Target, 6-carboxy-5,6,7,8-tetrahydropterin synthase from Planctomycetota: MAAMLLTREFSFEAAHHLTKLPSGPEPVHGHTWRLNVTLEGPVQPDGMVFDFVKLGDVVEKKVLKKLDHADLNRVVANPSAERVALWVWKQLEALPLLSAVQVWECEGCSVTYRGEREKERV

Starting binder, a 112-residue nanobody (VHH): EVQLVESGGGLVQAGGSLRLSCVASGIDFDLSFAAWYRQPPGNERDWVATIFQEYIKYADSVKGRFTVSRDNAKNTLYLQMNSLEPEDTATYYCWDFDDVIWGQGTLVTVSS

Backbone model:
Amino acid sequence: MAAMLLTREFSFEAAHHLTKLPSGPEPVHGHTWRLNVTLEGPVQPDGMVFDFVKLGDVVEKKVLKKLDHADLNRVVANPSAERVALWVWKQLEALPLLSAVQVWECEGCSVTYRGEREKERV
Amino acid sequence: EVQLVESGGGLVQAGGSLRLSCVASGIDFDLSFAAWYRQPPGNERDWVATIFQEYIKYADSVKGRFTVSRDNAKNTLYLQMNSLEPEDTATYYCWDFDDVIWGQGTLVTVSS
Repeated sequence: MAAMLLTREFSFEAAHHLTKLPSGPEPVHGHTWRLNVTLEGPVQPDGMVFDFVKLGDVVEKKVLKKLDHADLNRVVANPSAERVALWVWKQLEALPLLSAVQVWECEGCSVTYRGEREKERV
Repeated sequence: EVQLVESGGGLVQAGGSLRLSCVASGIDFDLSFAAWYRQPPGNERDWVATIFQEYIKYADSVKGRFTVSRDNAKNTLYLQMNSLEPEDTATYYCWDFDDVIWGQGTLVTVSS
């Protein structure tokens, strides 16, 4: 059975600031965040791994409603890209095929979290 | 109109078992992304288990003790809870993704 990775891309506008830097807290600043959510699984008899529209609805309701146009510091403690990715994973943990969450804080700067996968130690 | 009705909760001693039911109307659980959540007193709702087609996934805290199943003819989702612990005390909710509506919940109290 062929397994495939299904990825849906999202973006949101949010402010944040890091609070635990060696130089002290940074100023609050806002920008566009990008988010990829990846599911992994076999192609089902209906020809899909998972419905893209349904995935979009889950992410909208569980993640984007809380983050978009928000101050991330009110949602995620010390919201680095890494902590945002972990938080997003937690919101989506009910998805049975969840394989990866990838977060861009800026163009060219991303973090990918693949869950508690010990085989990911490369 | 979508409606989810949970039942089967009650008071049970630690080590005991309960079977919860969630009857749905207005949606078809057969093709739905359906789940059980629970809300311990004074806490946020926590995910317990998911069923989607033949895929079943459990939270680590209940794995091996709880079993989710579905009866498509009755459009009913079940949660079999075995080896109950006081930490399992919560209001249990079924949830269907397509509707974003929670039922009223059913209270499970596990005494020591």

The site on the target combined a lysine-rich helical face (Lys54, Asp57, Val58, Lys61, Lys62, Lys65) with a largely nonpolar loop surface (Phe50 and Glu93–Leu97). The starting binder met the helical face with CDR3 and framework Tyr37, and the loops with CDR1, CDR2 and framework Trp47. Residues are numbered sequentially along each chain rather than by an antibody scheme.

All structures and binding effects below are model predictions, and experiments might show otherwise. Every replacement was made in the binder, and each mutant was compared with its parent sequence, the best design up to that point.

## Mutant 1

The predicted grip of the Phe33→Leu mutant was about as tight as the starting binder's. In CDR1, Phe33 had rested against target Phe50, Leu95 and Pro96. The smaller leucine lost Leu95 but still covered the rest, which may have been enough on this nonpolar patch. The replacement was not kept.

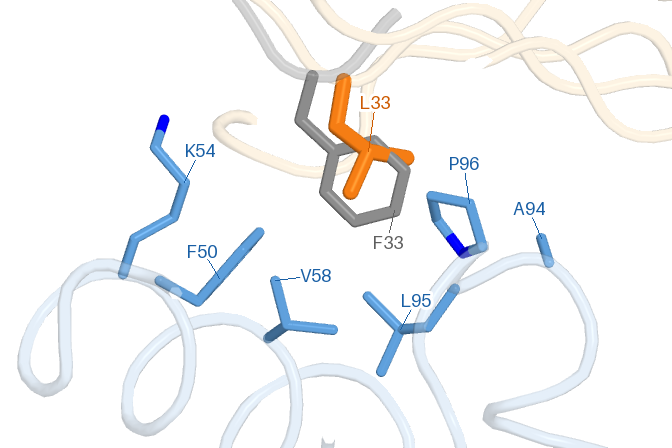
Phe33→Leu near target Phe50, Leu95 and Pro96, with the old side chain in gray, the new one in orange and target residues in blue. Throughout, dashed lines are the polar contacts of just the one model drawn; the text goes by what most predictions agree on, which may be fewer bonds.

## Mutant 2

Phe33→Leu with the CDR2 replacements Thr50→Ile, Gln53→Trp and Lys57→Phe greatly weakened predicted binding, and the binder could not be placed reliably. Binder Thr50 and Lys57 had hydrogen-bonded to the backbone of target Ala94 and Glu93, respectively, whereas Gln53 only grazed target Gln44. Isoleucine and phenylalanine side chains cannot form such bonds, a plausible cause, although no single replacement was isolated.

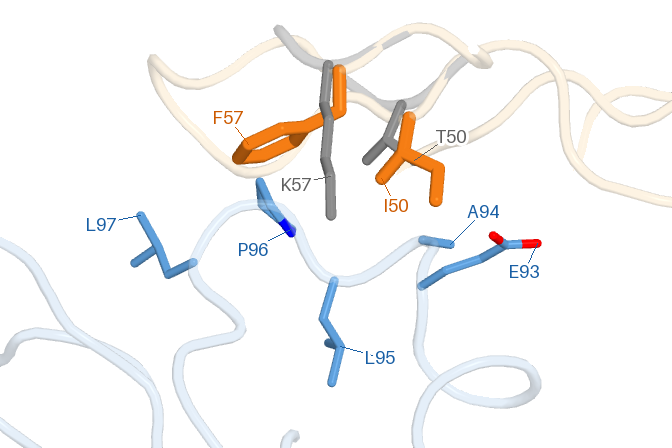
Lys57→Phe and Thr50→Ile, laid onto the parent's pose beside target Glu93–Leu97.

## Mutant 3

Following Val100→Glu in CDR3, the complex showed improved predicted binding. Valine had simply lain against target Lys61. Glutamate preserved that contact and added a salt bridge to the same lysine, which probably explained the gain, even though binder Phe97 lost touch with target Lys54. This mutant became the parent sequence.

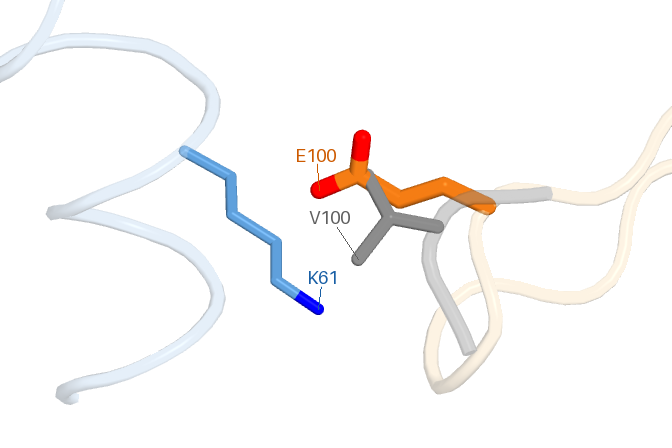
Val100→Glu beside target Lys61.

## Mutant 4

With Leu31→Asn, Phe97→Leu and Asp99→His, predicted affinity rose far above the parent's. In CDR3, Phe97 had touched target Val58, whereas leucine fitted against Asp57, Val58 and Lys61 and made a backbone hydrogen bond to Lys61. Asn31 in CDR1 only brushed target Lys54, and position 99 had no lasting contact before or after. A closer fit to the helix at position 97 was thus the likeliest explanation, though it was not tested alone.

All three replacements were carried forward. In this new parent, binder Glu100 paired with target Lys65, Tyr55 reached target Phe50, and Asp98 sat near the like-charged target Asp57.

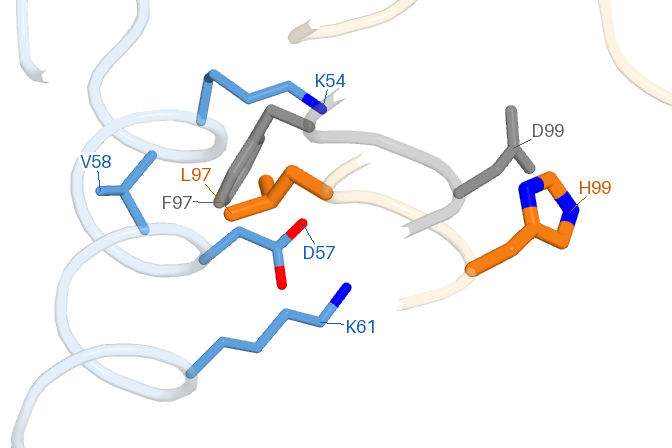
Phe97→Leu and Asp99→His with target Lys54, Asp57, Val58 and Lys61.

## Mutant 5

The model indicated that Tyr55→Arg, Leu97→Ile and Glu100→Ile together severely weakened the interface, leaving no dependable pose. Tyr55 in CDR2 had covered target Phe50, Pro96 and Leu97, a nonpolar surface seemingly ill suited to arginine. The mutant also gave up the salt bridge to target Lys65 and reshaped the side chain facing target Val58. Any of these could have contributed.

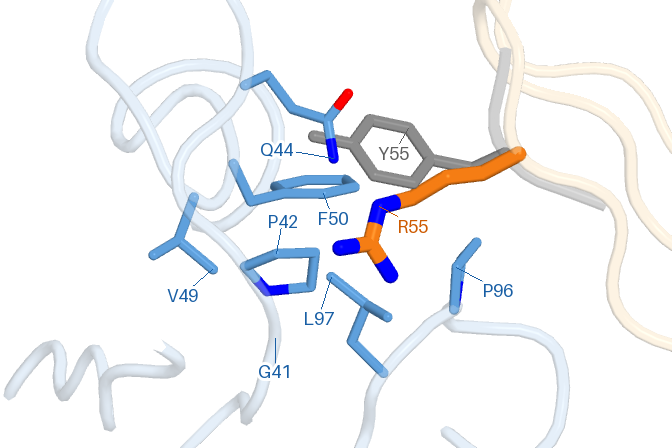
Tyr55→Arg, laid onto the parent's pose near target Val49, Phe50, Pro96 and Leu97.

## Mutant 6

The mutant carrying Asn31→Asp, Phe33→Val, Thr50→Trp and Trp95→Ile had a far looser predicted grip, with no well-defined placement. In the parent, Phe33 spanned target Lys54, Val58, Leu95 and Pro96, and Trp95 in CDR3 leaned on target Lys62. Shrinking both may have left gaps, while tryptophan at position 50 replaced a small hydrogen-bonding residue with a bulky ring.

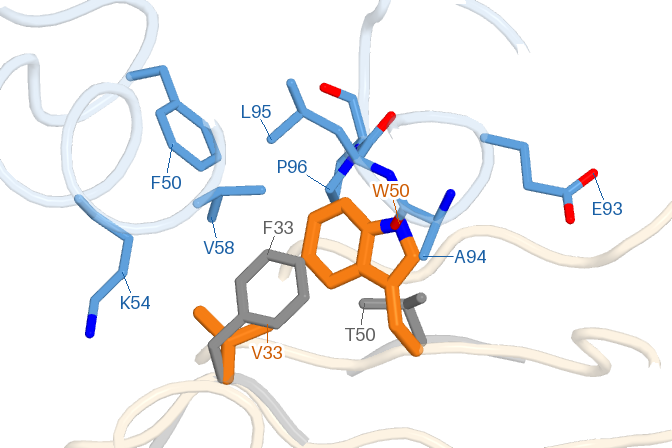
Thr50→Trp and Phe33→Val, laid onto the parent's pose near target Val58, Ala94, Leu95 and Pro96.

## Mutant 7

Phe33→Val, Phe52→Leu, Tyr55→Arg and Lys57→Leu sharply weakened predicted binding, and the model found no convincing arrangement. Phe52 in CDR2 had contacted target Phe50 and Lys54, and binder Lys57 had bonded to the backbone of target Glu93 and Leu95. Removing three aromatic rings along with this hydrogen-bond donor probably stripped too much from the loop-facing surface.

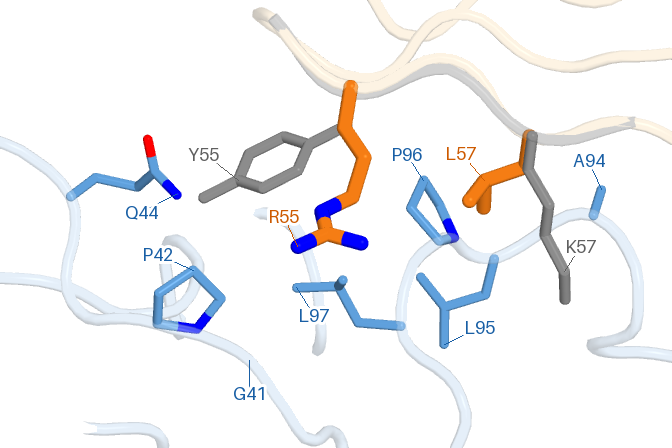
Tyr55→Arg and Lys57→Leu, laid onto the parent's pose near target Gln44 and Ala94–Leu97.

## Mutant 8

Following Thr50→Ile alone, predicted binding was severely impaired and the pose became uncertain. Threonine had lain against target Pro96 while hydrogen-bonding to the backbone of Ala94. Isoleucine is similarly branched but larger and lacks the hydroxyl, suggesting that this spot needed a small polar side chain. The replacement might by itself have accounted for mutant 2.

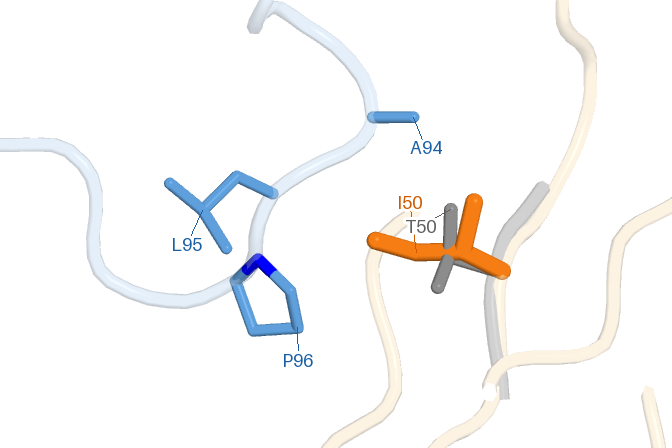
Thr50→Ile, laid onto the parent's pose beside target Ala94, Leu95 and Pro96.

## Mutant 9

With Glu100→Asp, predicted affinity stayed close to the parent's. The shorter acid retained both the contact with target Lys61 and the salt bridge to Lys65, so charge appeared to matter more than length. Elsewhere, binder Tyr55 gained a hydrogen bond to target Gln44, and Asp98 lost its backbone bond to target Lys61. The parent sequence kept glutamate.

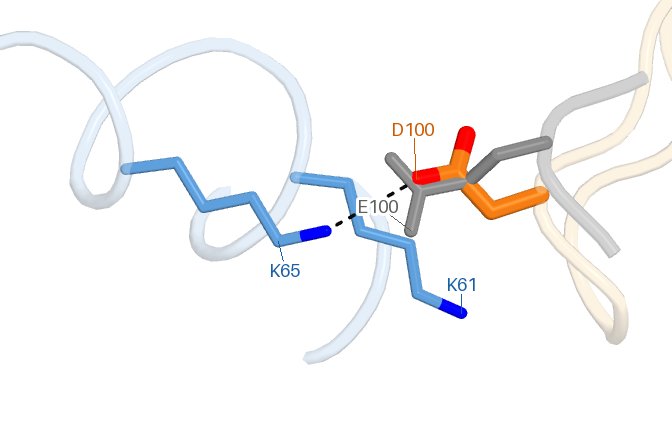
Glu100→Asp with target Lys61 and Lys65.

## Mutant 10

According to the model, Asn31→Lys, Phe33→Asp, Thr50→Ile and Phe52→Tyr greatly weakened the interface, and no trustworthy pose emerged. Thr50→Ile had already been damaging alone, so the others could not be judged. On chemical grounds, aspartate was a poor match for target Val58, Leu95 and Pro96, and lysine brought a positive charge near target Lys54.

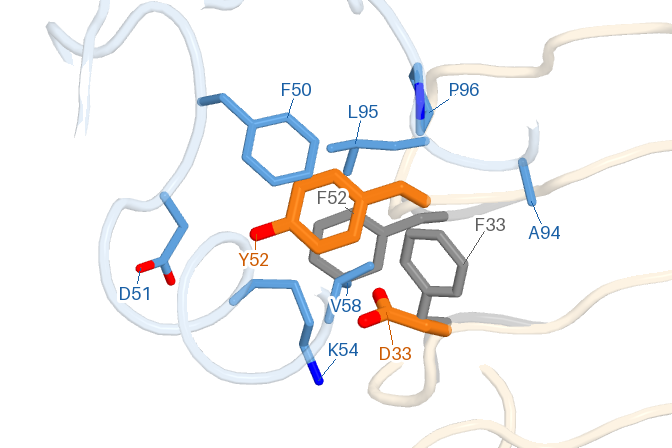
Phe33→Asp and Phe52→Tyr, laid onto the parent's pose near target Phe50, Lys54, Val58 and Pro96.

## Mutant 11

The Asp98→Asn mutant was predicted to grip the target far more loosely. In CDR3, Asp98 had formed a salt bridge with target Lys54 and a backbone hydrogen bond to Lys61, whereas asparagine merely skimmed Lys54. The binder shifted: Phe33 left target Val58, Phe52 left Lys54, and Tyr55 lost its bond to the backbone of target Val49. Because the two side chains are nearly the same shape, the lost charge was the probable cause.

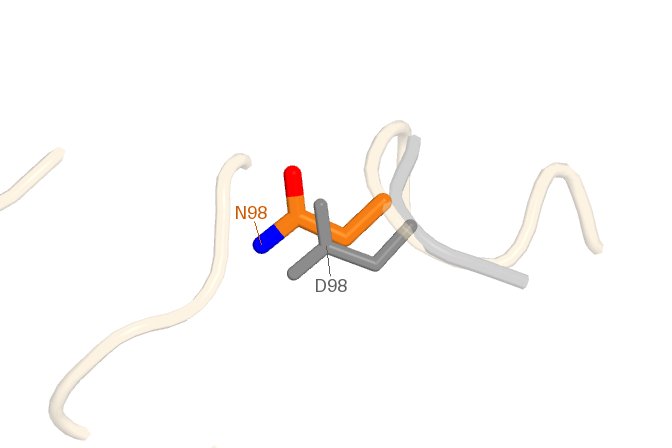
Asp98→Asn, with the parent laid onto the new pose and no target residue close enough to be drawn.

## Mutant 12

Phe33→Trp, Thr50→Ile and Asp98→Gln greatly weakened predicted binding, and the binder's position was unresolved. The mutant lacked both the hydroxyl that bonded to target Ala94 and the acid that paired with target Lys54. Either loss might have sufficed, so the effect of a larger ring at position 33 remained unknown.

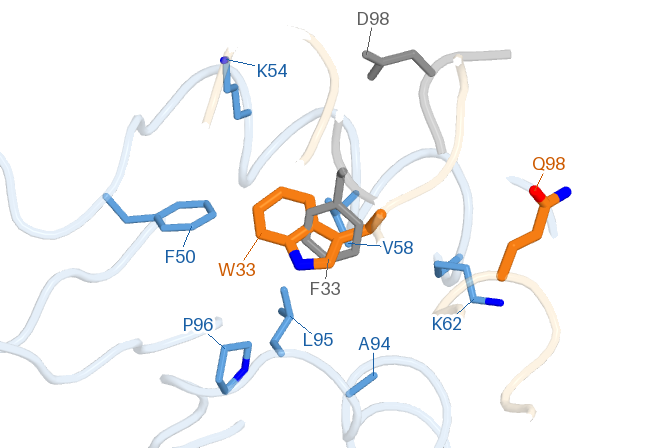
Phe33→Trp and Asp98→Gln near target Lys54, Val58, Lys62 and Pro96.

## Mutant 13

Following Asp98→Val, the modelled complex showed heavily impaired binding. Valine still touched target Lys54 but could not pair with its charge. Binder Tyr37 also lost its hydrogen bond to target Lys62, and Phe52 and Tyr55 lost the same contacts as in mutant 11. Nonpolar contact was apparently no substitute for the salt bridge.

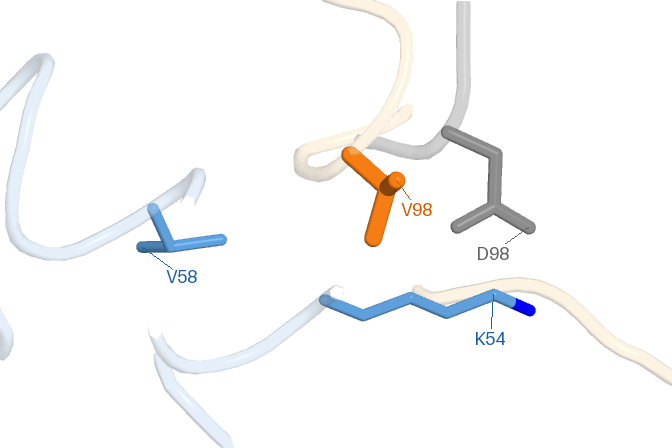
Asp98→Val near target Lys54 and Val58, with the parent laid onto the new pose.

## Mutant 14

With Phe33→Met, Phe52→Ala, Tyr55→Leu and Leu97→Ile, predicted affinity fell far below the parent's. Met33 stayed on the target's Ala94–Pro96 loop but no longer reached the helix. Ala52 scarcely touched target Pro96, and Leu55 held target Pro96 and Leu97 but not Phe50. Ile97 kept only target Val58, losing the backbone bond to Lys61. Contact thinned across both parts of the site, and the drop could not be assigned to one replacement.

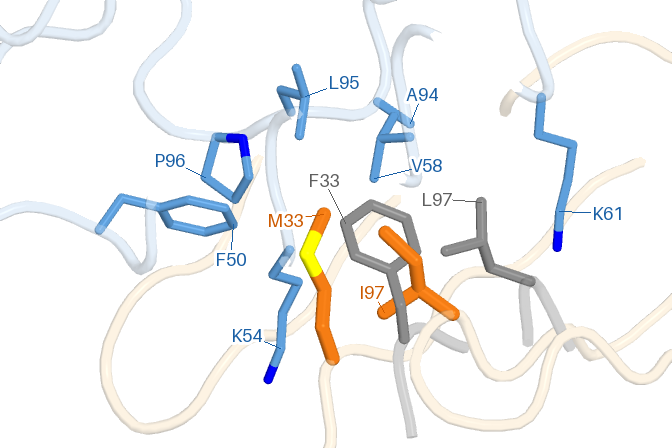
Phe33→Met and Leu97→Ile near target Val58, Lys61 and Ala94–Pro96.

## Mutant 15

The model had Phe33→Arg, Leu97→Phe and Asp98→Asn weakening the interface drastically, with no settled pose. Asp98→Asn had been costly alone. In addition, arginine put a positive charge where Phe33 had met target Lys54 and nonpolar residues, and position 97 reverted to the ring that had made less contact with the helix.

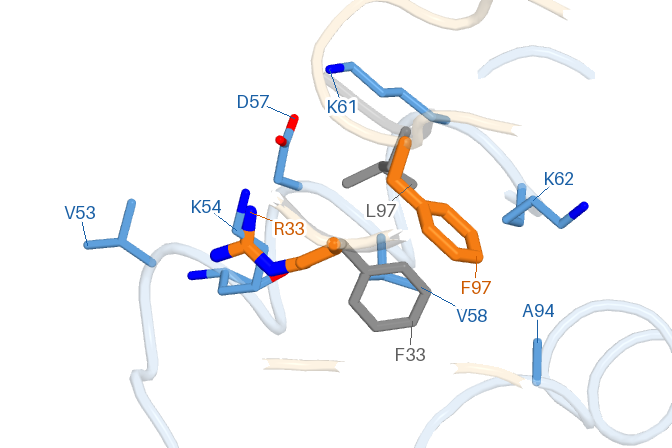
Phe33→Arg and Leu97→Phe, laid onto the parent's pose near target Lys54, Asp57, Val58 and Lys61.

## Mutant 16

The predicted grip of the Asp98→Pro mutant was much looser than the parent's. Proline nestled against target Asp57 and Val58 and kept the backbone hydrogen bond to Lys61, but the salt bridge to Lys54 was gone. Binder Phe33, Phe52 and Tyr55 lost contacts as in mutant 11. Pairing with Lys54 again seemed to outweigh any repulsion from target Asp57.

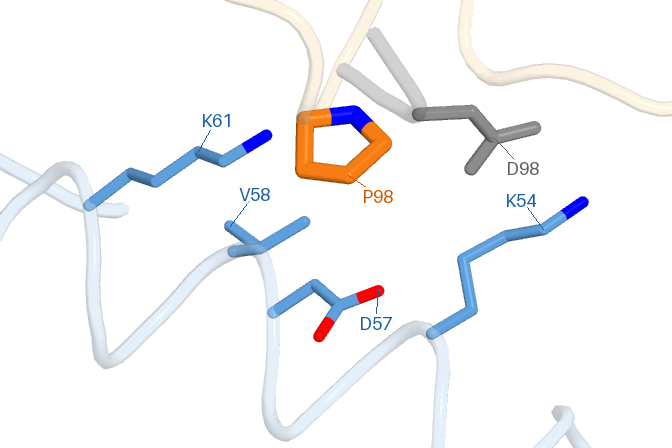
Asp98→Pro near target Lys54, Asp57, Val58 and Lys61, with the parent laid onto the new pose.

## Mutant 17

Glu100→Leu greatly weakened predicted binding and left the pose in doubt. Leucine could in principle lie along target Lys61 but could not form the salt bridge to Lys65. This fitted the preference for an acid in mutants 3 and 9. The contacts did not explain the size of the drop, since the starting binder had docked with valine here.

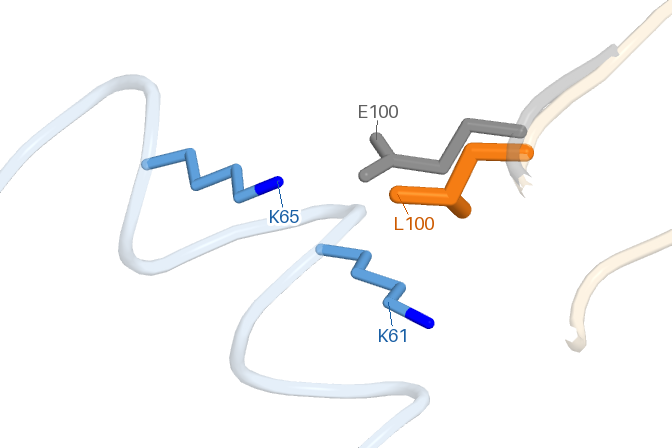
Glu100→Leu, laid onto the parent's pose beside target Lys61 and Lys65.

## Mutant 18

Following Phe29→Ile, Asp30→Ser, Phe52→Val and Tyr55→Leu, the complex showed improved predicted binding. Positions 29 and 30 in CDR1 had no persistent target contact before or after. Val52 kept target Phe50 and Lys54 and added Pro96, while Leu55 covered target Phe50, Pro96 and Leu97 without tyrosine's bond to Val49. Binder Asn31 gained a backbone hydrogen bond to target Lys54, Phe33 reached target Ala94, and Leu97 reached target Lys62.

The smaller CDR2 side chains may have let the binder sit closer, but none was tested alone, and Leu55 had also been present in the much weaker mutant 14. All four replacements were kept.

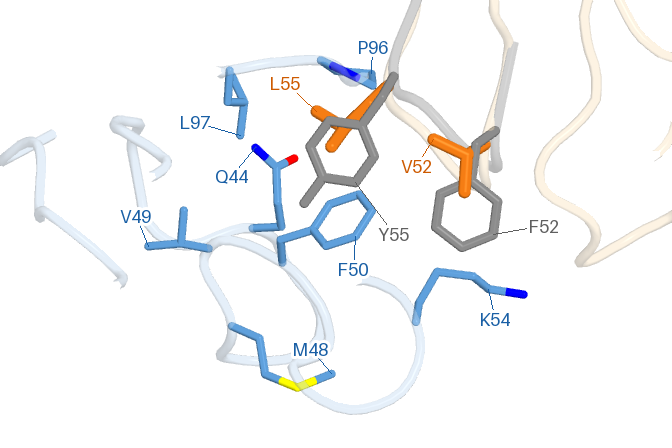
Tyr55→Leu and Phe52→Val near target Phe50, Lys54, Pro96 and Leu97.

## Final design

Mutant 18, which included the replacements from mutants 3 and 4, was the best design overall. It had a confidently modelled interface and was predicted to bind far better than the starting binder.

Final sequence: EVQLVESGGGLVQAGGSLRLSCVASGIDISNSFAAWYRQPPGNERDWVATIVQELIKYADSVKGRFTVSRDNAKNTLYLQMNSLEPEDTATYYCWDLDHEIWGQGTLVTVSS

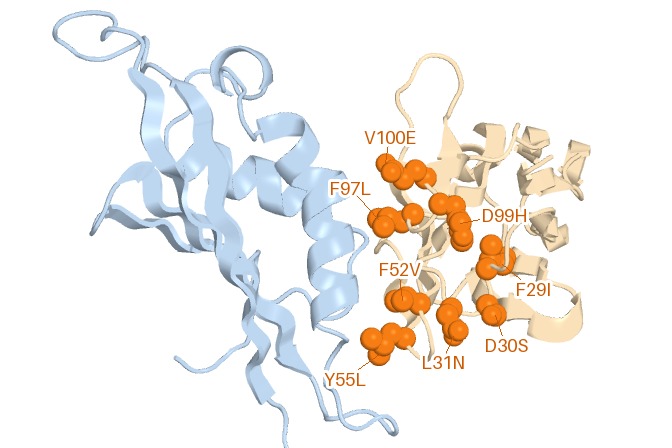
The final complex, with the target in pale blue, the binder in pale orange and side chains that differ from the start as orange spheres.

Against the target's helix, the predictions favored acids in CDR3: aspartate at binder position 98 for target Lys54, and glutamate or aspartate at 100 for Lys65. Leucine at 97, lying over target Val58, was also favored, though only tested alongside other replacements. Binder Tyr37 supplied a hydrogen bond to target Lys62.

Against the loops, the predictions favored threonine at binder position 50, bonded to the backbone of target Ala94, within a nonpolar surface formed by Phe33, Trp47, Val52 and Leu55. Leucine was tolerated at 33 in the starting binder, and aromatic rings were not required at 52 or 55. Binder Lys57 bonded to the target's loop backbone, but its contribution was never isolated.

The clearest changes to avoid were neutral side chains at 98, leucine at 100 and isoleucine at 50. Charged residues at 33 or 55 and alanine at 52 were also disfavored, with less certainty because they appeared only in combinations.